# Tuning a nanobody against a Salmonella decoration protein

The target is a decoration protein from Salmonella enterica, and the binder is a nanobody of 119 residues.

Target sequence: MANPNFSPSWPLYKDADGVNVSALPIKAIKYANDGSANAEFDGPYADQYMSAQTVAVFKTEVGGYLFRSQYGELLYMSKTAFEANYTSASGSVANAETADK

Starting nanobody: QVQLVESGGGLVQAGGSLRLSCTASGRISSIYASAWFRQAPGKEREFLATVRFEDGKTYYMDSVKGRFTISRDKGKNTVYLQMDSLKPEDTAVYYCTAVSAGGRAGMYWGQGTQVTVSS

Residues are numbered sequentially along each chain, not by an antibody scheme. The site on the target includes a helix carrying Gln53, Ala56, Val57 and Phe58, and strands carrying Asp15, Phe67, Glu73, Leu75 and Met77, with loop residues such as Lys59 and Ser78 nearby. The nanobody meets it with framework residues and all three binding loops, CDR1 to CDR3.

Every structure here is a computed model, and every outcome is a prediction from such models rather than a measurement. Each candidate is made from, and compared with, the best design so far, called the reference.

## 1. Tyr32→Phe

In CDR1, the binder's Tyr32 rests against target Met77 and Ala81 and hydrogen-bonds to the backbone of Ser78. The predicted effect of phenylalanine is negative, so the starting design remains the reference. The model cannot place this candidate reliably, but the missing hydroxyl, and with it the hydrogen bond, is a likely cause.

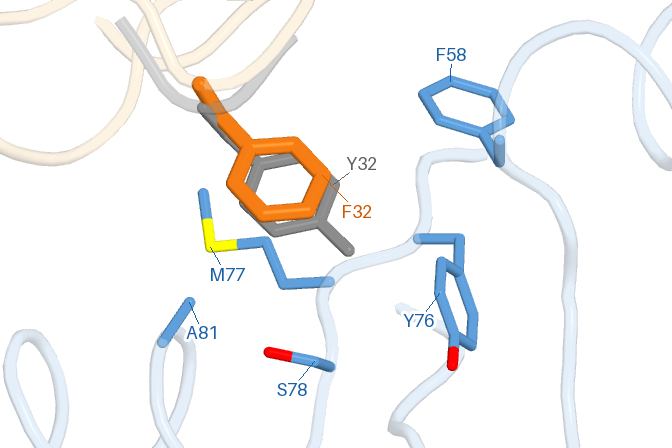
Tyr32→Phe beside target Met77, Ser78 and Ala81, with the old side chain gray, the new one orange and target residues blue. Only one of the repeated predictions is pictured each time, with dashes for its possible hydrogen bonds; the text follows the consensus of the predictions, so the two can differ.

## 2. Ala105→Ser

Ala105 in CDR3 lightly brushes target Val21, Phe67, Ser69, Leu75 and Tyr86. Serine has a negative predicted effect and is dropped. No dependable pose emerges; a hydroxyl may be poorly accommodated among these mostly nonpolar neighbours.

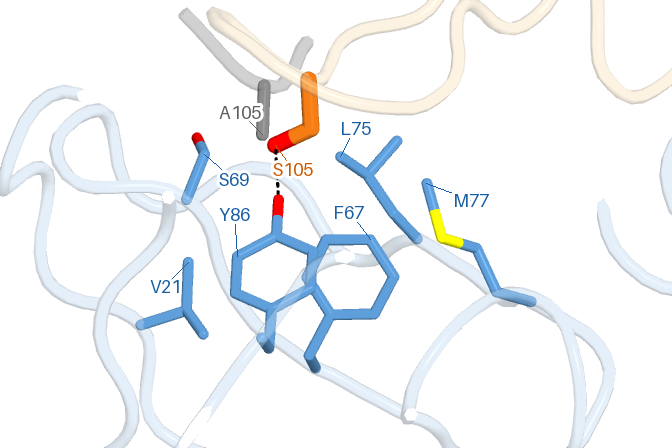
Ala105→Ser among target Val21, Phe67, Leu75 and Tyr86.

## 3. Ala35→Gly

The binder's Ala35, in CDR1, makes only marginal contact with target Val57. With glycine, the predicted effect is negative. The modelled complex is uncertain, though removing the methyl group could both leave a small gap and loosen the backbone.

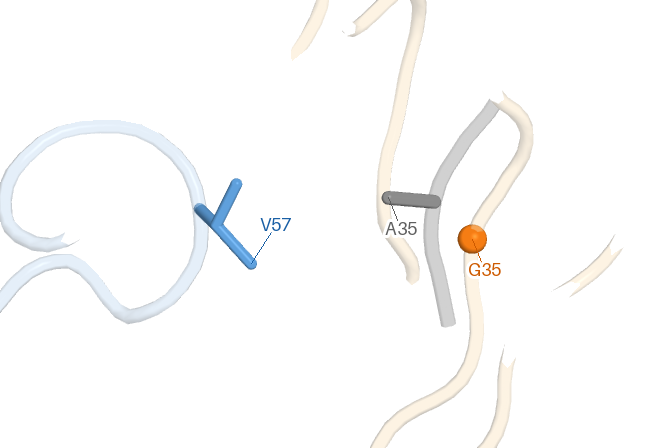
Ala35→Gly next to target Val57.

## 4. Thr50→Met

Thr50 in CDR2 both sits against target Val57 and hydrogen-bonds to its backbone. The prediction for methionine is negative, with no trustworthy placement. Methionine lacks the hydroxyl for that bond, and its length may crowd the helix.

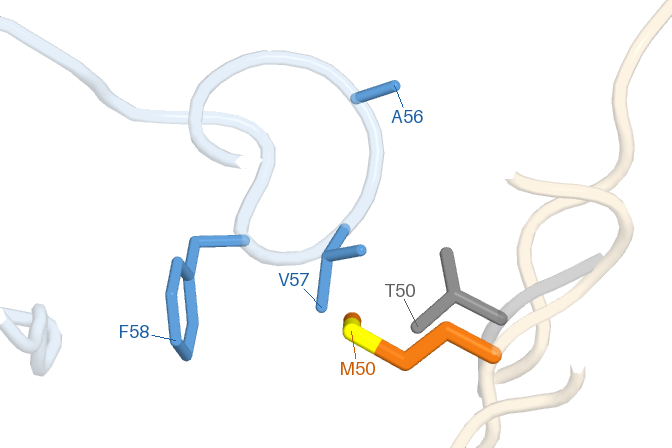
Thr50→Met facing target Ala56, Val57 and Phe58.

## 5. Gly103→Lys

Gly103 in CDR3 uses its backbone to hydrogen-bond with target Asp15. The predicted effect of lysine is roughly neutral, and the reference keeps glycine. Lys103 only grazes target Asp15 and Gln70, and the hydrogen bond is no longer seen. The contacts do not explain why that loss costs so little.

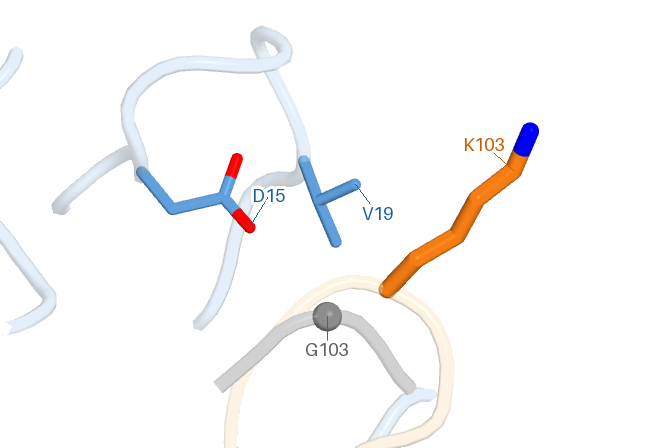
Gly103→Lys near target Asp15 and Val19.

## 6. Gly106→Asp

Further along CDR3, Gly106 lies just within reach of target Glu73 and Leu75. Aspartate has a strongly negative predicted effect. Its contacts cannot be read with confidence, but repulsion between its carboxylate and that of Glu73 is a plausible explanation.

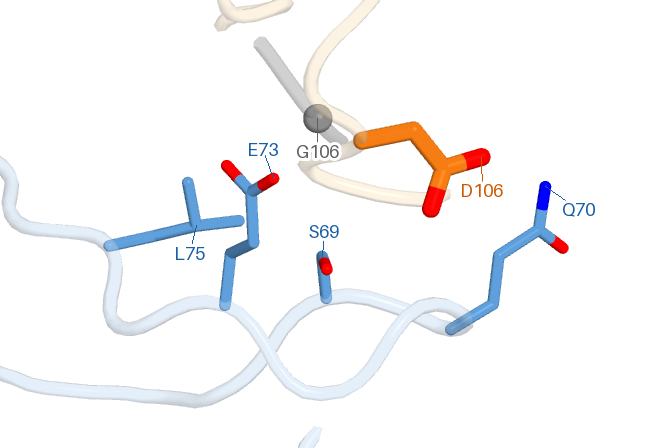
Gly106→Asp near target Ser69, Gln70, Glu73 and Leu75.

## 7. Tyr59→Arg

The binder's Tyr59, in CDR2, lies against the target's Lys59. For arginine the predicted effect is negative, and the pose is unresolved. An aromatic ring is a good partner for a lysine side chain, whereas arginine probably brings two positive charges together.

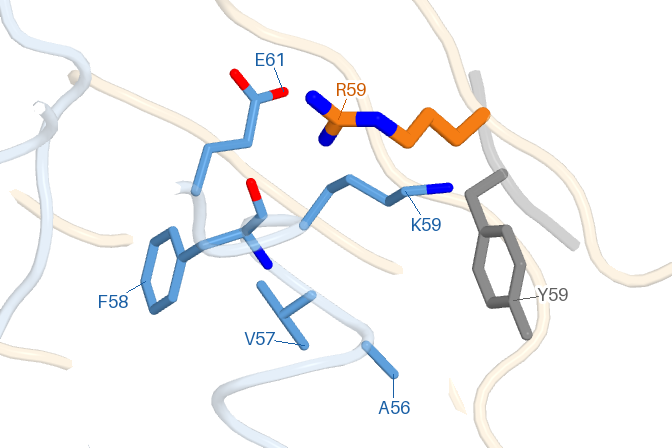
Binder Tyr59→Arg beside target Val57, Lys59 and Glu61.

## 8. Ala105→Ile

This mutation enlarges CDR3's Ala105, which skims target Val21, Phe67, Ser69, Leu75 and Tyr86. The predicted effect is negative, and the model settles on no reliable arrangement. Isoleucine matches the nonpolar surroundings, so its branched bulk is the likelier problem.

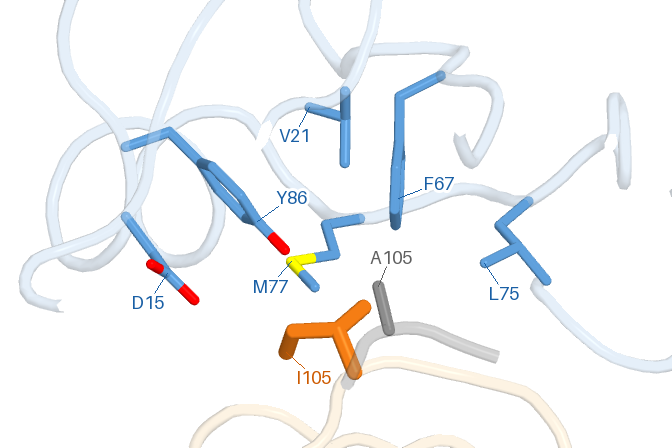
Ala105→Ile laid onto the reference pose, with target Val21, Phe67, Leu75 and Met77.

## 9. Ala101→Pro

Ala101 in CDR3 leans on target Met77. Proline gives a negative predicted effect, without a credible pose to inspect. Its ring restricts the backbone and removes an amide hydrogen, either of which might disturb the loop's shape.

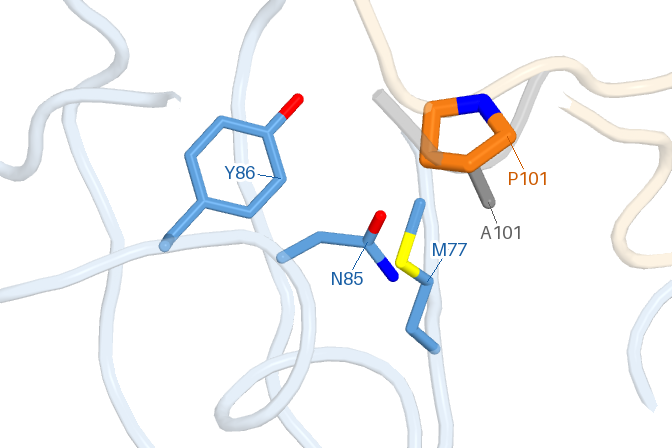
Ala101→Pro beside target Met77, Asn85 and Tyr86.

## 10. Met107→Arg

The backbone of CDR3's Met107 hydrogen-bonds to target Glu73. With arginine here, the prediction is negative and the placement doubtful. Arginine could in principle make the same backbone bond, so the fault may lie in putting a charge near the target's nonpolar Val57 and Leu75.

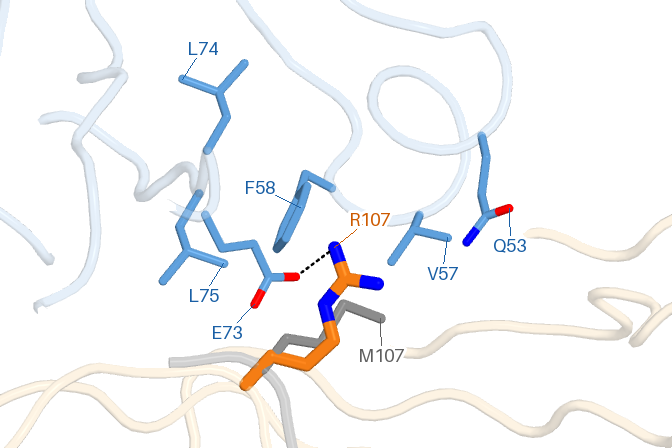
Met107→Arg near target Gln53, Val57, Glu73 and Leu75.

## 11. Thr50→Val

Valine closely matches the shape of Thr50, the CDR2 residue that touches target Val57 and bonds to its backbone. The predicted effect is negative, and no firm pose results. Since methionine and valine both fall short despite their different sizes, threonine's hydroxyl is probably what matters.

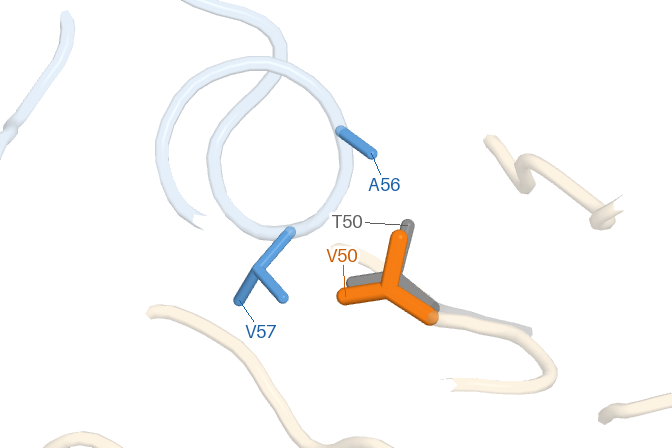
Thr50→Val facing target Ala56 and Val57.

## 12. Ala33→Val

Ala33 in CDR1 has no consistent contact with the target. The predicted effect of valine is strongly positive, and this candidate becomes the reference, so Val33 is carried forward.

Val33 now presses against target Phe58. Its two extra methyl groups seem to fill space that alanine leaves empty, extending the nonpolar contact with the helix. Elsewhere, the binder's Ala101 loses its contact with target Met77, a loss that the gain apparently outweighs.

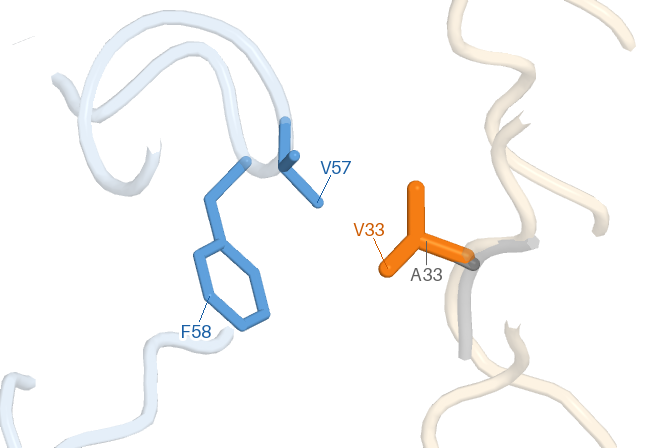
Ala33→Val beside target Val57 and Phe58.

## 13. Tyr32→Phe

In the new reference, CDR1's Tyr32 contacts target Tyr76, Met77 and Ala81 and still hydrogen-bonds to the Ser78 backbone. Phenylalanine has a strongly negative predicted effect, so tyrosine stays.

Phe32 lies against target Tyr76, Met77, Ser78 and Ala81, but makes no hydrogen bond. Because the ring keeps its neighbours and only the hydroxyl is removed, this comparison points fairly directly to the value of that bond.

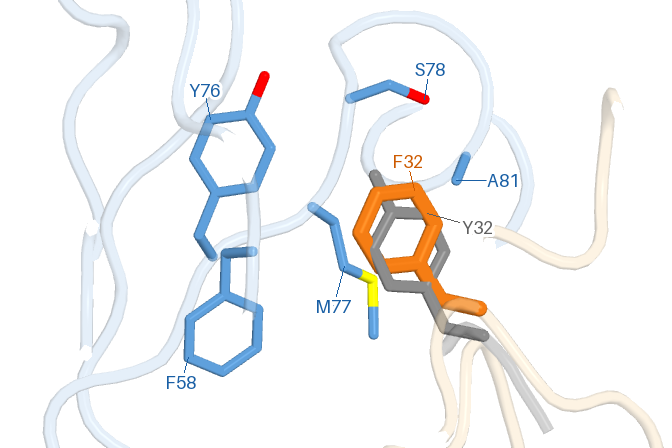
Tyr32→Phe with target Tyr76, Met77, Ser78 and Ala81.

## 14. Tyr32→Asp

Here aspartate replaces the same tyrosine, with its ring on target Tyr76, Met77 and Ala81 and its bond to Ser78. The predicted effect is strongly negative, and the complex cannot be modelled with confidence. Aspartate offers no ring and is probably too short to reach the same backbone, so polarity alone appears to be no substitute.

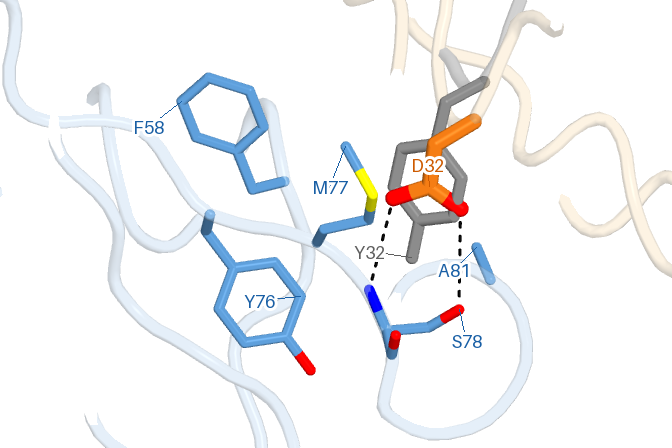
Tyr32→Asp with target Tyr76, Met77, Ser78 and Ala81.

## 15. Gly102→Asp

Gly102 in CDR3 makes glancing contact with target Met77, Asn85 and Tyr86. For aspartate, the prediction is strongly negative. Asp102 gains a hydrogen bond to target Tyr86 through its backbone, so the contacts do not account for the result. The loop may need glycine's flexibility, or the charge may be costly to shield from water.

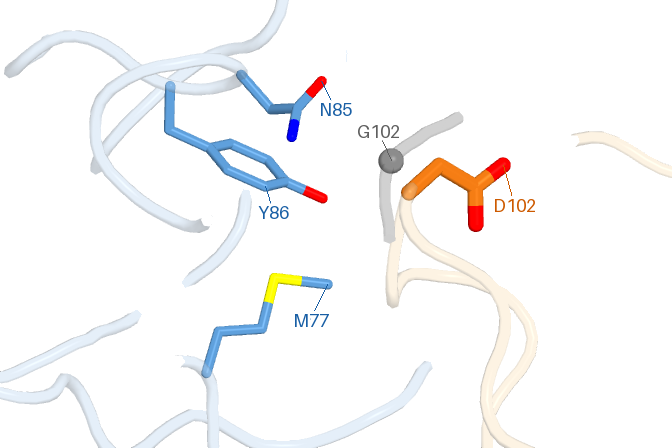
Gly102→Asp near target Met77, Asn85 and Tyr86.

## 16. Ala105→Phe

In the current reference, CDR3's Ala105 sits against target Phe67. The predicted effect of phenylalanine is strongly negative.

The new ring reaches target Val21, Phe67, Ser69, Leu75 and Met77, yet touching more residues need not mean fitting better. Making room for it may strain the loop or shift the rest of the interface. Together with serine and isoleucine, it suggests that this position suits a side chain both small and nonpolar.

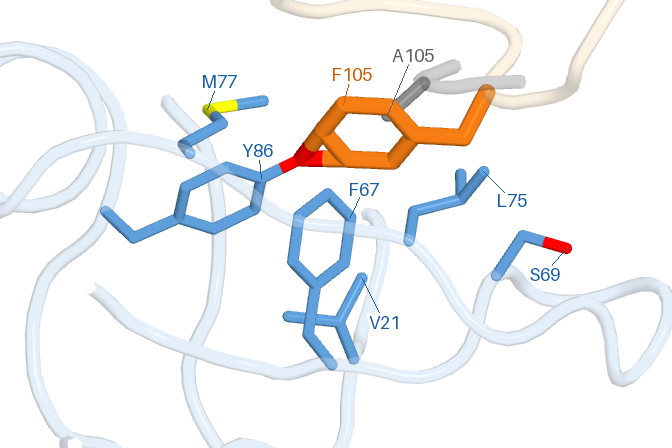
Ala105→Phe among target Val21, Phe67, Ser69, Leu75 and Met77.

## 17. Val33→Trp

Val33 in CDR1 rests on target Phe58. Tryptophan brings a strongly negative predicted effect and leaves the pose undetermined. The space that alanine seems to underfill is probably far too tight for a double ring, and the reference keeps valine.

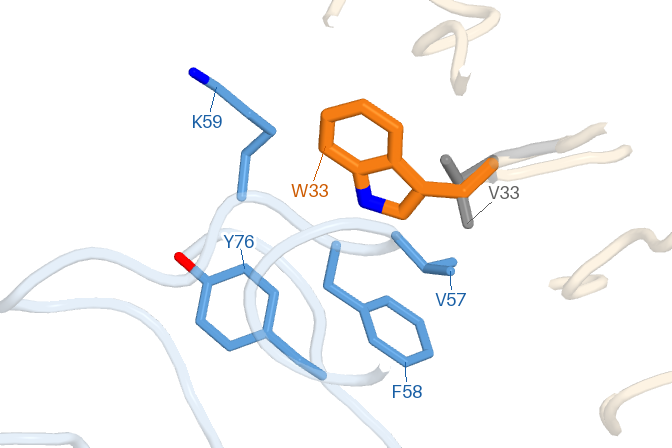
Val33→Trp laid onto the reference pose, with target Val57, Phe58, Lys59 and Tyr76.

## 18. Gly106→Ser

Gly106 in CDR3 has only faint contact with target Glu73 and Leu75. With serine the predicted effect is positive, and this candidate becomes the reference.

Ser106 lies against target Tyr71 and hydrogen-bonds to Glu73. The contrast with aspartate, tried before Val33 was in place, is instructive. A small neutral hydroxyl can donate a hydrogen bond to the glutamate, whereas a second carboxylate would be expected to repel it.

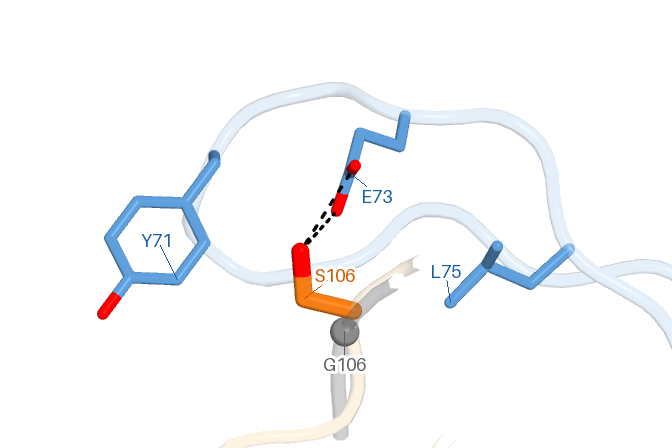
Gly106→Ser beside target Tyr71, Glu73 and Leu75.

## The final design

The best design overall is Ala33→Val + Gly106→Ser. Relative to the start, the predicted effect is strongly positive, and the interface is modelled with confidence. Valine gives the larger step, and serine builds on it.

Final nanobody: QVQLVESGGGLVQAGGSLRLSCTASGRISSIYVSAWFRQAPGKEREFLATVRFEDGKTYYMDSVKGRFTISRDKGKNTVYLQMDSLKPEDTAVYYCTAVSAGGRASMYWGQGTQVTVSS

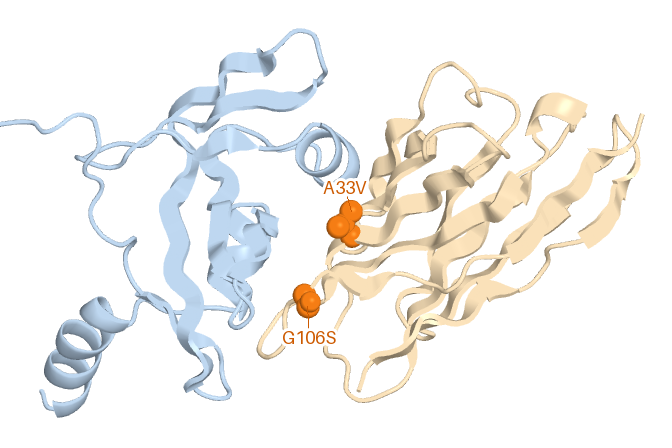
The whole final complex, with the target pale blue, the binder pale orange and the side chains from Ala33→Val + Gly106→Ser as orange spheres.

## What this target wants from a binder

The predictions favor a close, largely nonpolar fit around target Val57 and Phe58. The binder's Val33, Ala35, Phe37, Phe47, Thr50 and Met107 surround Val57, while its Tyr32, Val33 and Val99 meet Phe58. Size matters at position 33, where valine does much better than either alanine or tryptophan. The case for Phe37, Phe47 and Val99 rests on modelled contacts alone, since no candidate changes them.

Around that core, the predictions favor well-placed hydroxyls: binder Tyr32 for the backbone of target Ser78, Thr50 for the backbone of target Val57, and Ser106 for target Glu73. They also favor keeping the binder's Tyr59 against the target's Lys59, and the small Ala105 against target Phe67. The binder's backbone adds bonds from Met107 to target Glu73 and from Gly103 to target Asp15, although position 103 tolerates lysine.

The models disfavor removing the hydroxyls at binder positions 32 and 50, placing bulky groups at 33 or 105, and introducing aspartate at 32, 102 or 106 or arginine at 59 or 107. Glycine at 35, proline at 101 and serine at 105 also fare worse. The predicted gains come from small additions that appear to fill a gap or supply a hydrogen bond while leaving the main contacts in place.